Nanobody variants against the UPF0235 protein Mhar_0009

The target is the UPF0235 protein Mhar_0009 from Methanotrichaceae, or possibly one domain of it.

Target sequence: MISPEDAREAIDPHPQGVLIRFEVAPGSSRLLVPSGYNPWRKALEAKLTERAERGRANQQLESAVAEIFGIPSHRVQVASGTKSYRKAVIVLGVGPEEAARRLAAGGLPAP

Starting nanobody, numbered sequentially along the chain: QVQLQESGGGLVQPGGSLRLSCAASGTDSKLNLVGWYRQAPGKERELVASITSDDSTAYAESVEGRFTISRDNVKNTLYLQMNSLKPEDTAMYYCRDFIWNSWGQGTQVTVSS

The predicted pose of the binder on its target:
């Protein structure tokens, strides 16, 4: 579990939503978004089952984040290079406090 | 890591223009997701403009139409063209790399007659 305070450290405001820092492990045995928090880099960690090739890991990350926010996947975009383990994700139409709460909940729907 | 160095600040009259530069260096000096922030005396640091790896830009409402962010990936340099400057634009301007969470040391812009 990631605290909302830690999640907030990985989030910057953006004029159209938020920017979220992720460090991803592609080709993992299971999908877990987020899987942890790196306090040194102030980034959320994520385990992805897709490999990094052909943007598949990025698409999986976008879909997993969209599910966390309950929004269409086109409102989530990886904003950094497709082959880096260090990703920044733009989420449209969401404020930083709501983003932190949803990311801390680990992708589980609220009751 | 990336190291960032701003330049191009100075004293300018209202209505004038300045172009700020931010040179990136270090082990990964590509400017993939970067932006300009500013901090006026007695105020909190605020985002002014950002640019993504695919050249999408975003601006604070207070500067839209007057400021332009751009990037030269050959020189690994981020720019902020500031036109129609107002006294309210007086601040220390910082560049930031969001991926590495790195900041420059800042360059002062002063708009005064």
């Amino acid at each position: 579990m990631i605290s909302p305070e830690d999640a907030r450290e990985a989030i910057d405001p953006h004029p159209q939503g938020v920017l979220i820092r992720f460090e991803v492990a592609p080709g993992s045995s299971r999908l877990l978004v987020p899987s942890g928090y790196n306090p040194w880099r102030k980034a959320l960690e994520a385990k992805l089952t897709e490999r990094a090739e052909r943007g598949r890991a990025n698409q999986q990350l976008e879909s997993a984040v969209a599910e966390i926010f309950g929004i269409p996947s086109h409102r989530v975009q990886v904003a950094s290079g497709t082959k880096s383990y260090r990703k920044a994700v733009i989420v449209l139409g969401v404020g930083p406090e709501e983003a932190a709460r949803r990311l801390a909940a680990g992708g589980l729907p609220a009751p | 890591q990336v190291q960032l160095q701003e330049s191009g600040g100075g004293l300018v009259q209202p209505g004038g223009s300045l172009r700020l530069s931010c040179a990136a260096s270090g082990t990964d000096s590509k400017l993939n997701l970067v932006g300009w922030y500013r901090q006026a005396p007695g105020k909190e640091r605020e985002l002014v403009a950002s640019i993504t790896s695919d050249d999408s830009t975003a601006y604070a409402e207070s500067v839209e139409g007057r400021f332009t962010i751009s990037r030269d990936n050959v020189k690994n340099t981020l720019y902020l063209q500031m036109n129609s400057l107002k006294p309210e634009d007086t601040a220390m301007y910082y560049c930031r790399d969001f991926i590495w969470n790195s900041w420059g040391q800042g360059t002062q812009v002063t708009v005064s007659s």

All structures and binding effects described here are predicted by computation, and none is measured.

Q: Is D54Y, in the binder's CDR2, likely to make it stickier toward the target?

A: No, likely less sticky. The mutation trades a small, negatively charged side chain for a large aromatic one. Neither the starting design nor the variant settles into a reliable placement on the target, so contacts cannot explain the drop. The starting design stays as the reference, the best design so far, on which each new variant is built.

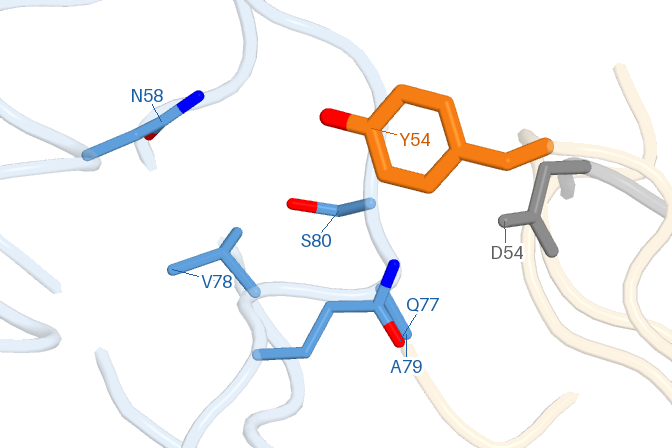
D54Y near target Asn58 and Gln77 to Ser80, with the old side chain in gray, the new one in orange and target residues in blue. These views use one predicted model apiece and draw its polar contacts as dashes; some don't hold up in repeat predictions, and the text doesn't count them.

Q: Is the F98L variant, in CDR3, predicted to be better, worse or the same as the reference for binding?

A: Worse, by prediction. Leucine keeps the position hydrophobic but gives up the flat aromatic ring. The binding geometry is uncertain with either residue, so the loss cannot be traced to a target partner. The binder keeps Phe98.

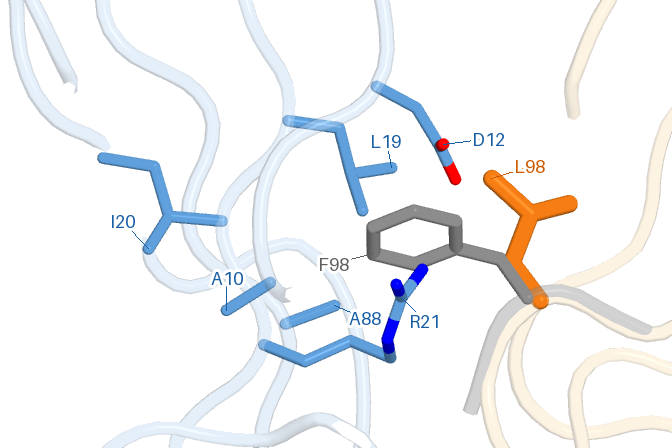
F98L with target Asp12, Leu19, Arg21 and Ala88.

Q: Does T52Q, in CDR2, impair the binder's predicted binding?

A: No, predicted binding is left about as it was. Glutamine is polar like threonine, though longer and more flexible. Neither version docks convincingly, so the tie says little about what this position needs. Thr52 stays.

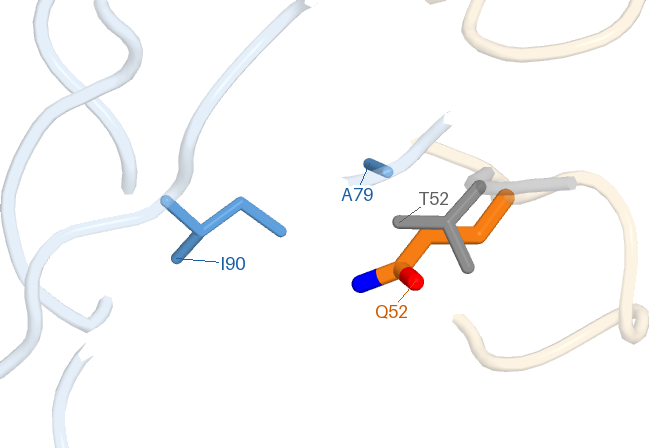
T52Q with target Ala79 and Ile90.

Q: Is the F98W variant, in CDR3, expected to bind more tightly or more loosely than the reference?

A: More loosely, in the model. Tryptophan offers a larger ring system than phenylalanine, but the binder still finds no definite site. Enlarging this side chain, like shrinking it, brings no benefit, and the mutation is dropped.

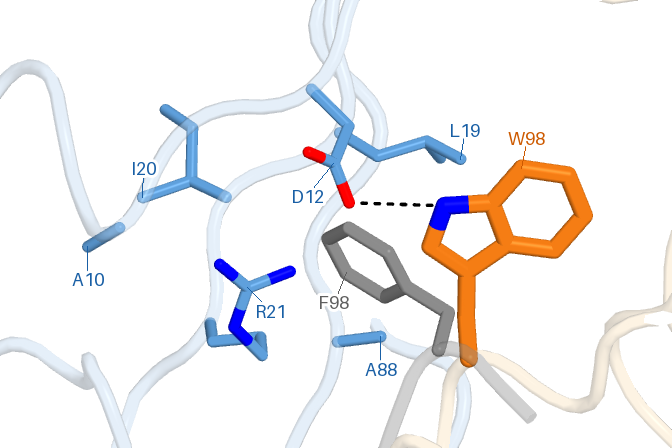
F98W with target Asp12, Leu19, Arg21 and Ala88.

Q: Could S50D, in CDR2, cost the binder some of its grip?

A: Yes, the predicted grip loosens. A small neutral hydroxyl gives way to a charged carboxylate, which is generally harder to bury. That is only a possible reason, since there are no trustworthy contacts before or after. Ser50 is retained.

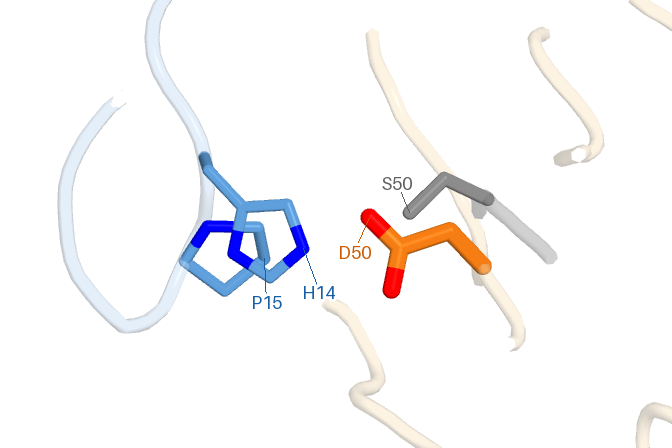
S50D with target His14 and Pro15.

Q: Does N101Q, in CDR3, reduce how well the binder is expected to hold the target?

A: Yes, the expected hold is reduced. Glutamine carries the same amide as asparagine, one carbon farther out. With both complexes poorly defined, the cause is unclear. The binder keeps Asn101.

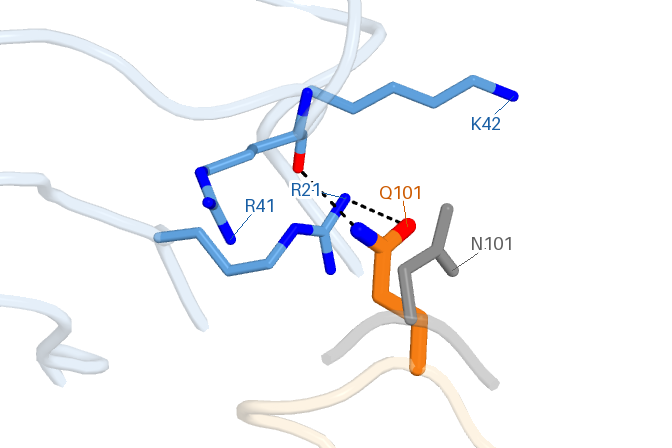
N101Q with target Arg21, Arg41 and Lys42.

Q: Is R96D, in CDR3, likely to make the binder stickier?

A: No, likely less sticky. The mutation shortens the side chain and reverses its charge from positive to negative. The binder's placement remains in doubt, so no specific charge pairing can be blamed. The starting design is still the reference.

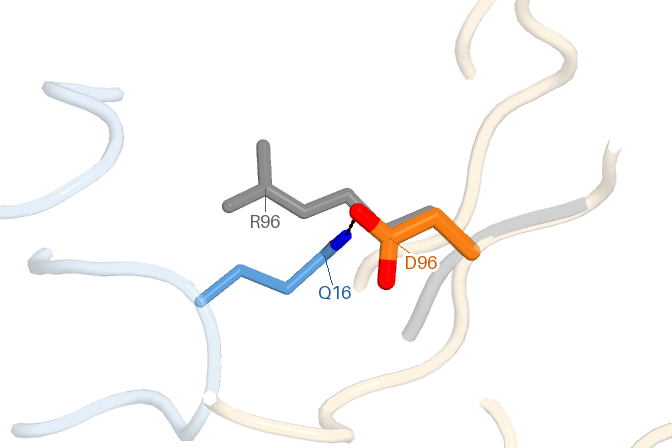
R96D with target Gln16, the old binder laid onto the new pose.

Q: Is the L33M variant, in CDR1, predicted to bind better, worse or the same?

A: Much better, by prediction. With Leu33 the binder has no settled position. With Met33 it takes up a well-defined one, and the new side chain rests against target Leu19 and Ala88, two nonpolar residues in β-strands. Methionine is hydrophobic like leucine but longer and unbranched, which may let it bend to fit this surface. L33M is carried forward as the new reference.

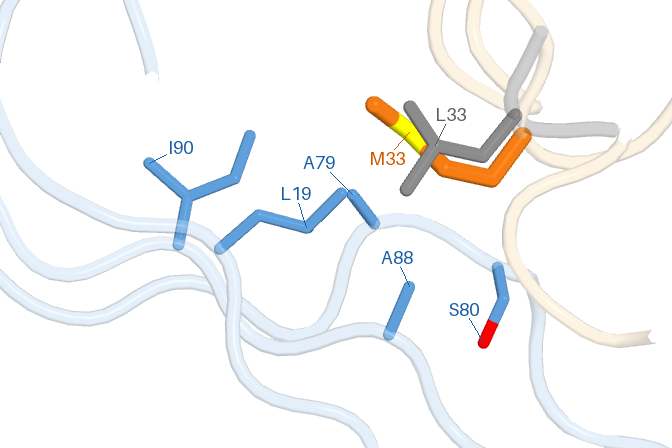
L33M with target Leu19, Ala79, Ser80, Ala88 and Ile90.

Q: Does F98M, in CDR3, impair predicted binding?

A: Yes, predicted binding is badly impaired. In the reference, binder Phe98 lies against target Leu19, and its backbone forms a hydrogen bond with target Arg21. With Met98 the complex loses its clear geometry. A flexible chain apparently cannot stand in for the broad, rigid ring, even though both are hydrophobic. Phe98 stays.

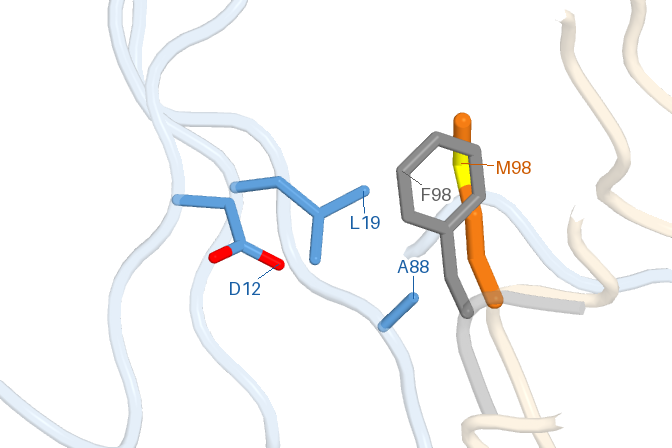
F98M with target Asp12, Leu19 and Ala88.

Q: Is the I99W variant, also in CDR3, expected to bind more tightly or more loosely than the reference?

A: Far more loosely, in the model. Binder Ile99 sits among target Ser80, Arg86, Lys87 and Ala88, whereas the Trp99 variant cannot be placed with any certainty. A side chain with so many neighbors probably has little spare room, and tryptophan may simply be too bulky. The mutation is discarded.

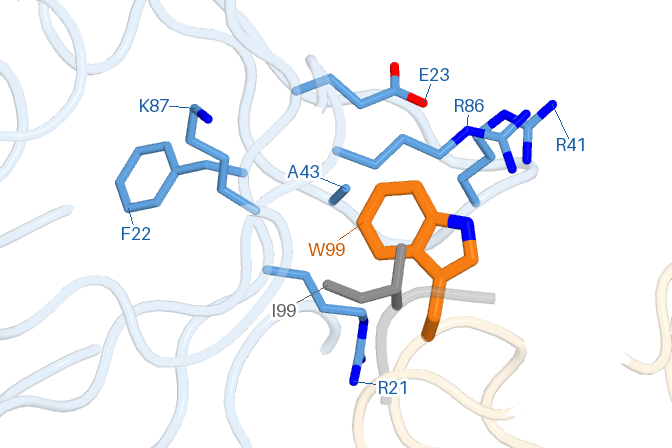
I99W with target Arg21 to Glu23, Arg41, Arg86 and Lys87.

Q: Could F98R, in CDR3, cost the binder some of its grip?

A: Yes, the predicted grip loosens sharply. The contact of binder Phe98 with target Leu19 and its backbone hydrogen bond to Arg21 give way to an ill-defined complex. Arginine is flexible and charged, and is probably a poor substitute for a ring beside a nonpolar leucine. The reference is unchanged.

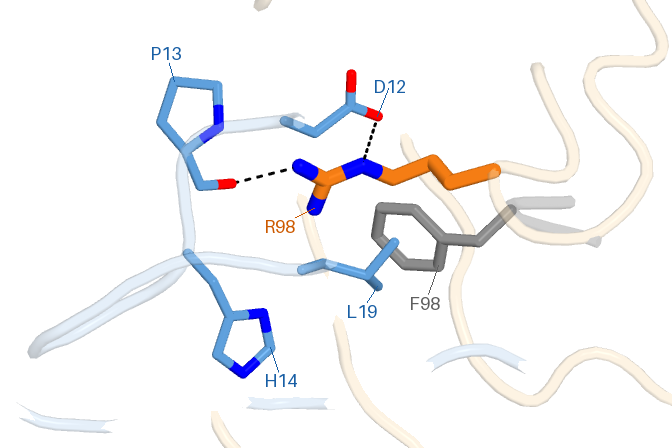
F98R with target Asp12, Pro13, His14 and Leu19.

Q: Does F98L, now made alongside Met33, reduce the binder's expected hold?

A: Yes, the expected hold is greatly reduced. This time there is a defined interface to lose, including the contacts of binder Phe98 with target Leu19 and Arg21, and the Leu98 variant has no dependable placement. Together with the methionine result, this suggests that the position needs the shape of phenylalanine as well as its hydrophobicity. Phe98 is kept.

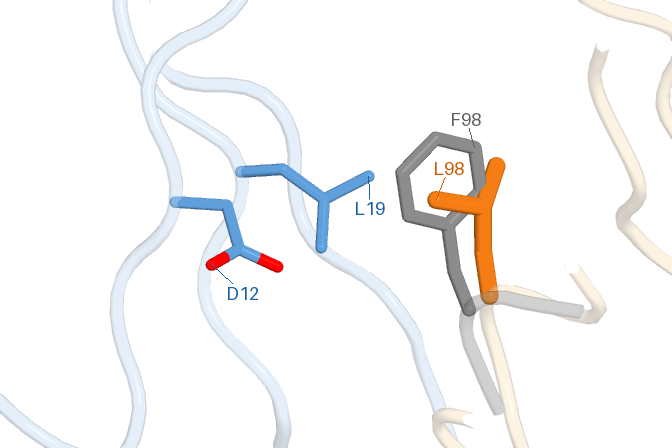
F98L with target Asp12 and Leu19.

Q: Is I99V, in CDR3, likely to make the binder stickier?

A: Yes, likely stickier. Binder Ile99 touches target Ser80, Arg86, Lys87 and Ala88, while Val99, one carbon smaller, touches only Arg86. The shorter set of contacts does not itself explain the gain. One reading, which also fits the tryptophan result, is that space is tight and a smaller side chain lets the surrounding residues seat better. I99V joins L33M in the reference.

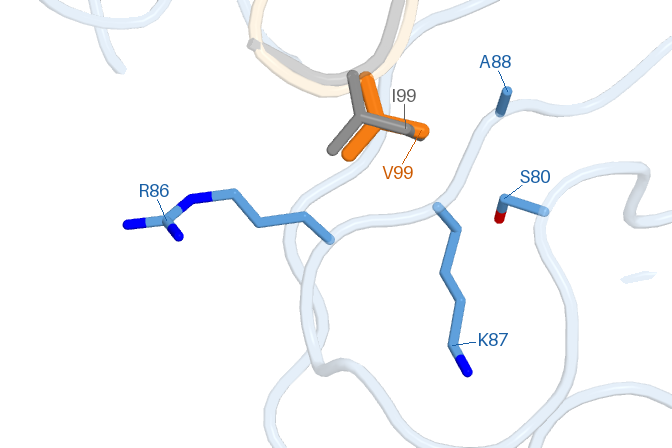
I99V with target Ser80, Arg86, Lys87 and Ala88.

Q: Is the M33L variant, which restores the original CDR1 residue, predicted to bind better, worse or the same?

A: Much worse, by prediction. In the reference, binder Met33 now reaches target Leu19, Ala79, Ser80 and Ala88. With leucine back, the binder again lacks a convincing site, so Val99 does not remove the need for methionine. This supports the idea that a long, unbranched side chain suits the patch. Met33 stays.

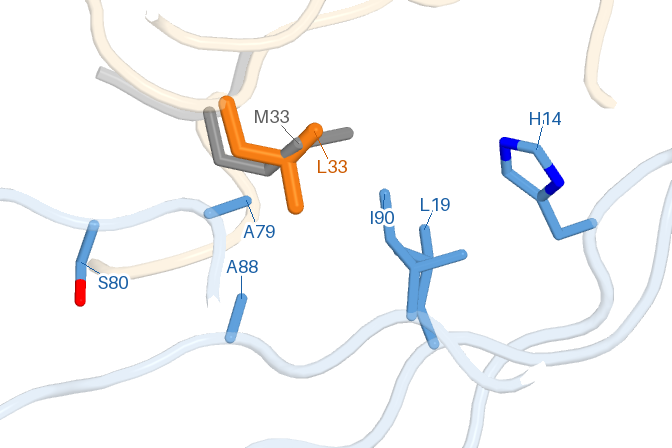
M33L with target Leu19, Ala79, Ser80, Ala88 and Ile90.

Q: Does N32K, in CDR1, impair predicted binding?

A: No, it greatly improves predicted binding. Binder Asn32 only leans on target Ser80. Lys32 forms hydrogen bonds with the backbone of Ser80 and with Thr82, in the target loop that follows. Lysine's length and terminal amino group seem well suited to reaching these polar groups.

The binder also shifts on the target. Its Asp28 comes up against target Thr82 and forms hydrogen bonds with both the side chain and the backbone. In exchange, binder Met33 leaves target Leu19, binder Thr52 leaves target Ala79, and a backbone-to-backbone hydrogen bond between binder Ser53 and target Ala79 is lost. The gain may therefore come from the whole rearrangement as well as from the lysine's own bonds. N32K is carried forward with L33M and I99V.

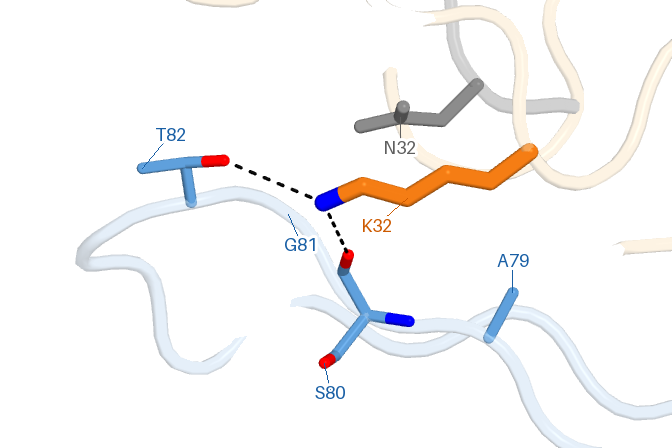
N32K with target Ala79, Ser80, Gly81 and Thr82.

Q: Is the D28Y variant, in CDR1, expected to bind more tightly or more loosely than the reference?

A: Far more loosely, in the model. Binder Asp28 makes two kinds of hydrogen bond with target Thr82, and with Tyr28 the complex becomes uncertain. A compact carboxylate can accept bonds from a hydroxyl and a backbone NH together, which tyrosine's bulky ring and distant hydroxyl probably cannot reproduce. Asp28 is retained.

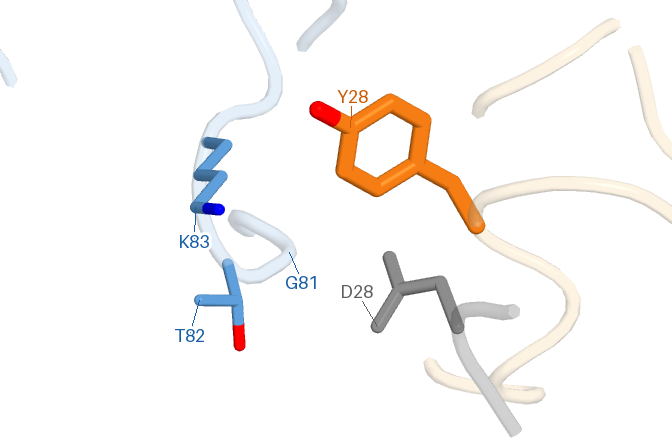
D28Y with target Gly81, Thr82 and Lys83.

Q: Could F98N, in CDR3, cost the binder some of its grip?

A: Yes, the predicted grip loosens a great deal. Binder Phe98 still covers target Leu19 after the shift, while the Asn98 variant has no secure placement. A small polar amide presumably offers too little nonpolar surface to replace the ring. The reference stands.

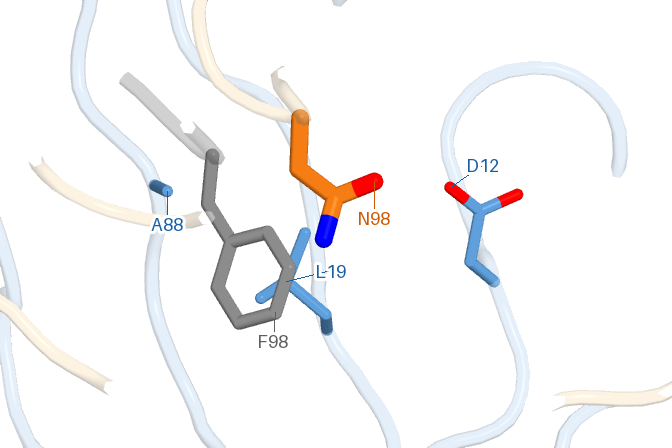
F98N with target Asp12, Leu19 and Ala88.

The best design overall carries N32K, L33M and I99V. It is predicted to bind far better than the starting nanobody, and its modelled interface is well defined.

Final sequence: QVQLQESGGGLVQPGGSLRLSCAASGTDSKLKMVGWYRQAPGKERELVASITSDDSTAYAESVEGRFTISRDNVKNTLYLQMNSLKPEDTAMYYCRDFVWNSWGQGTQVTVSS

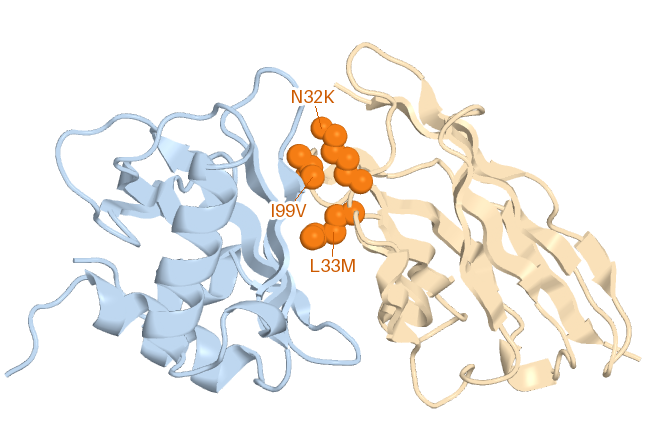
The whole final complex, with the target in pale blue, the binder in pale orange and the side chains that differ from the start as orange spheres.

The predictions favor a binder that covers the target's strand surface with carefully sized hydrophobic side chains. Binder position 33 does best with flexible methionine, which finally lies across target Gln77, Val78, Ala79, Ala88 and Ile90. Position 98 favors phenylalanine against target Leu19, and every replacement tried there fares worse. Position 99 favors compact valine, which ends up beside target Ala79, Ser80 and Arg86.

At target Ser80 and Thr82, the predictions favor hydrogen-bonding partners, namely a long lysine at binder position 32 and a short aspartate at 28.

Other contacts complete the modelled interface, though no variant tests them in this arrangement. Binder Arg96 forms a salt bridge with target Asp12, while also lying near the like charge of target Arg21. Binder Ser50 forms a hydrogen bond with target His14, and framework Leu47 rests on target His14 and Pro15. Binder Trp100 meets target Gly81, Ser84 and Arg86, and its backbone bonds to Arg86. Binder Thr52, Ala58 and Asn101 touch target Gln77, Gln16 and Arg21, respectively.

The predictions argue against leucine at binder position 33, giving up or enlarging the phenyl ring at 98, and bulky aromatics at 28 or 99. On this surface, shape appears to matter more than added bulk.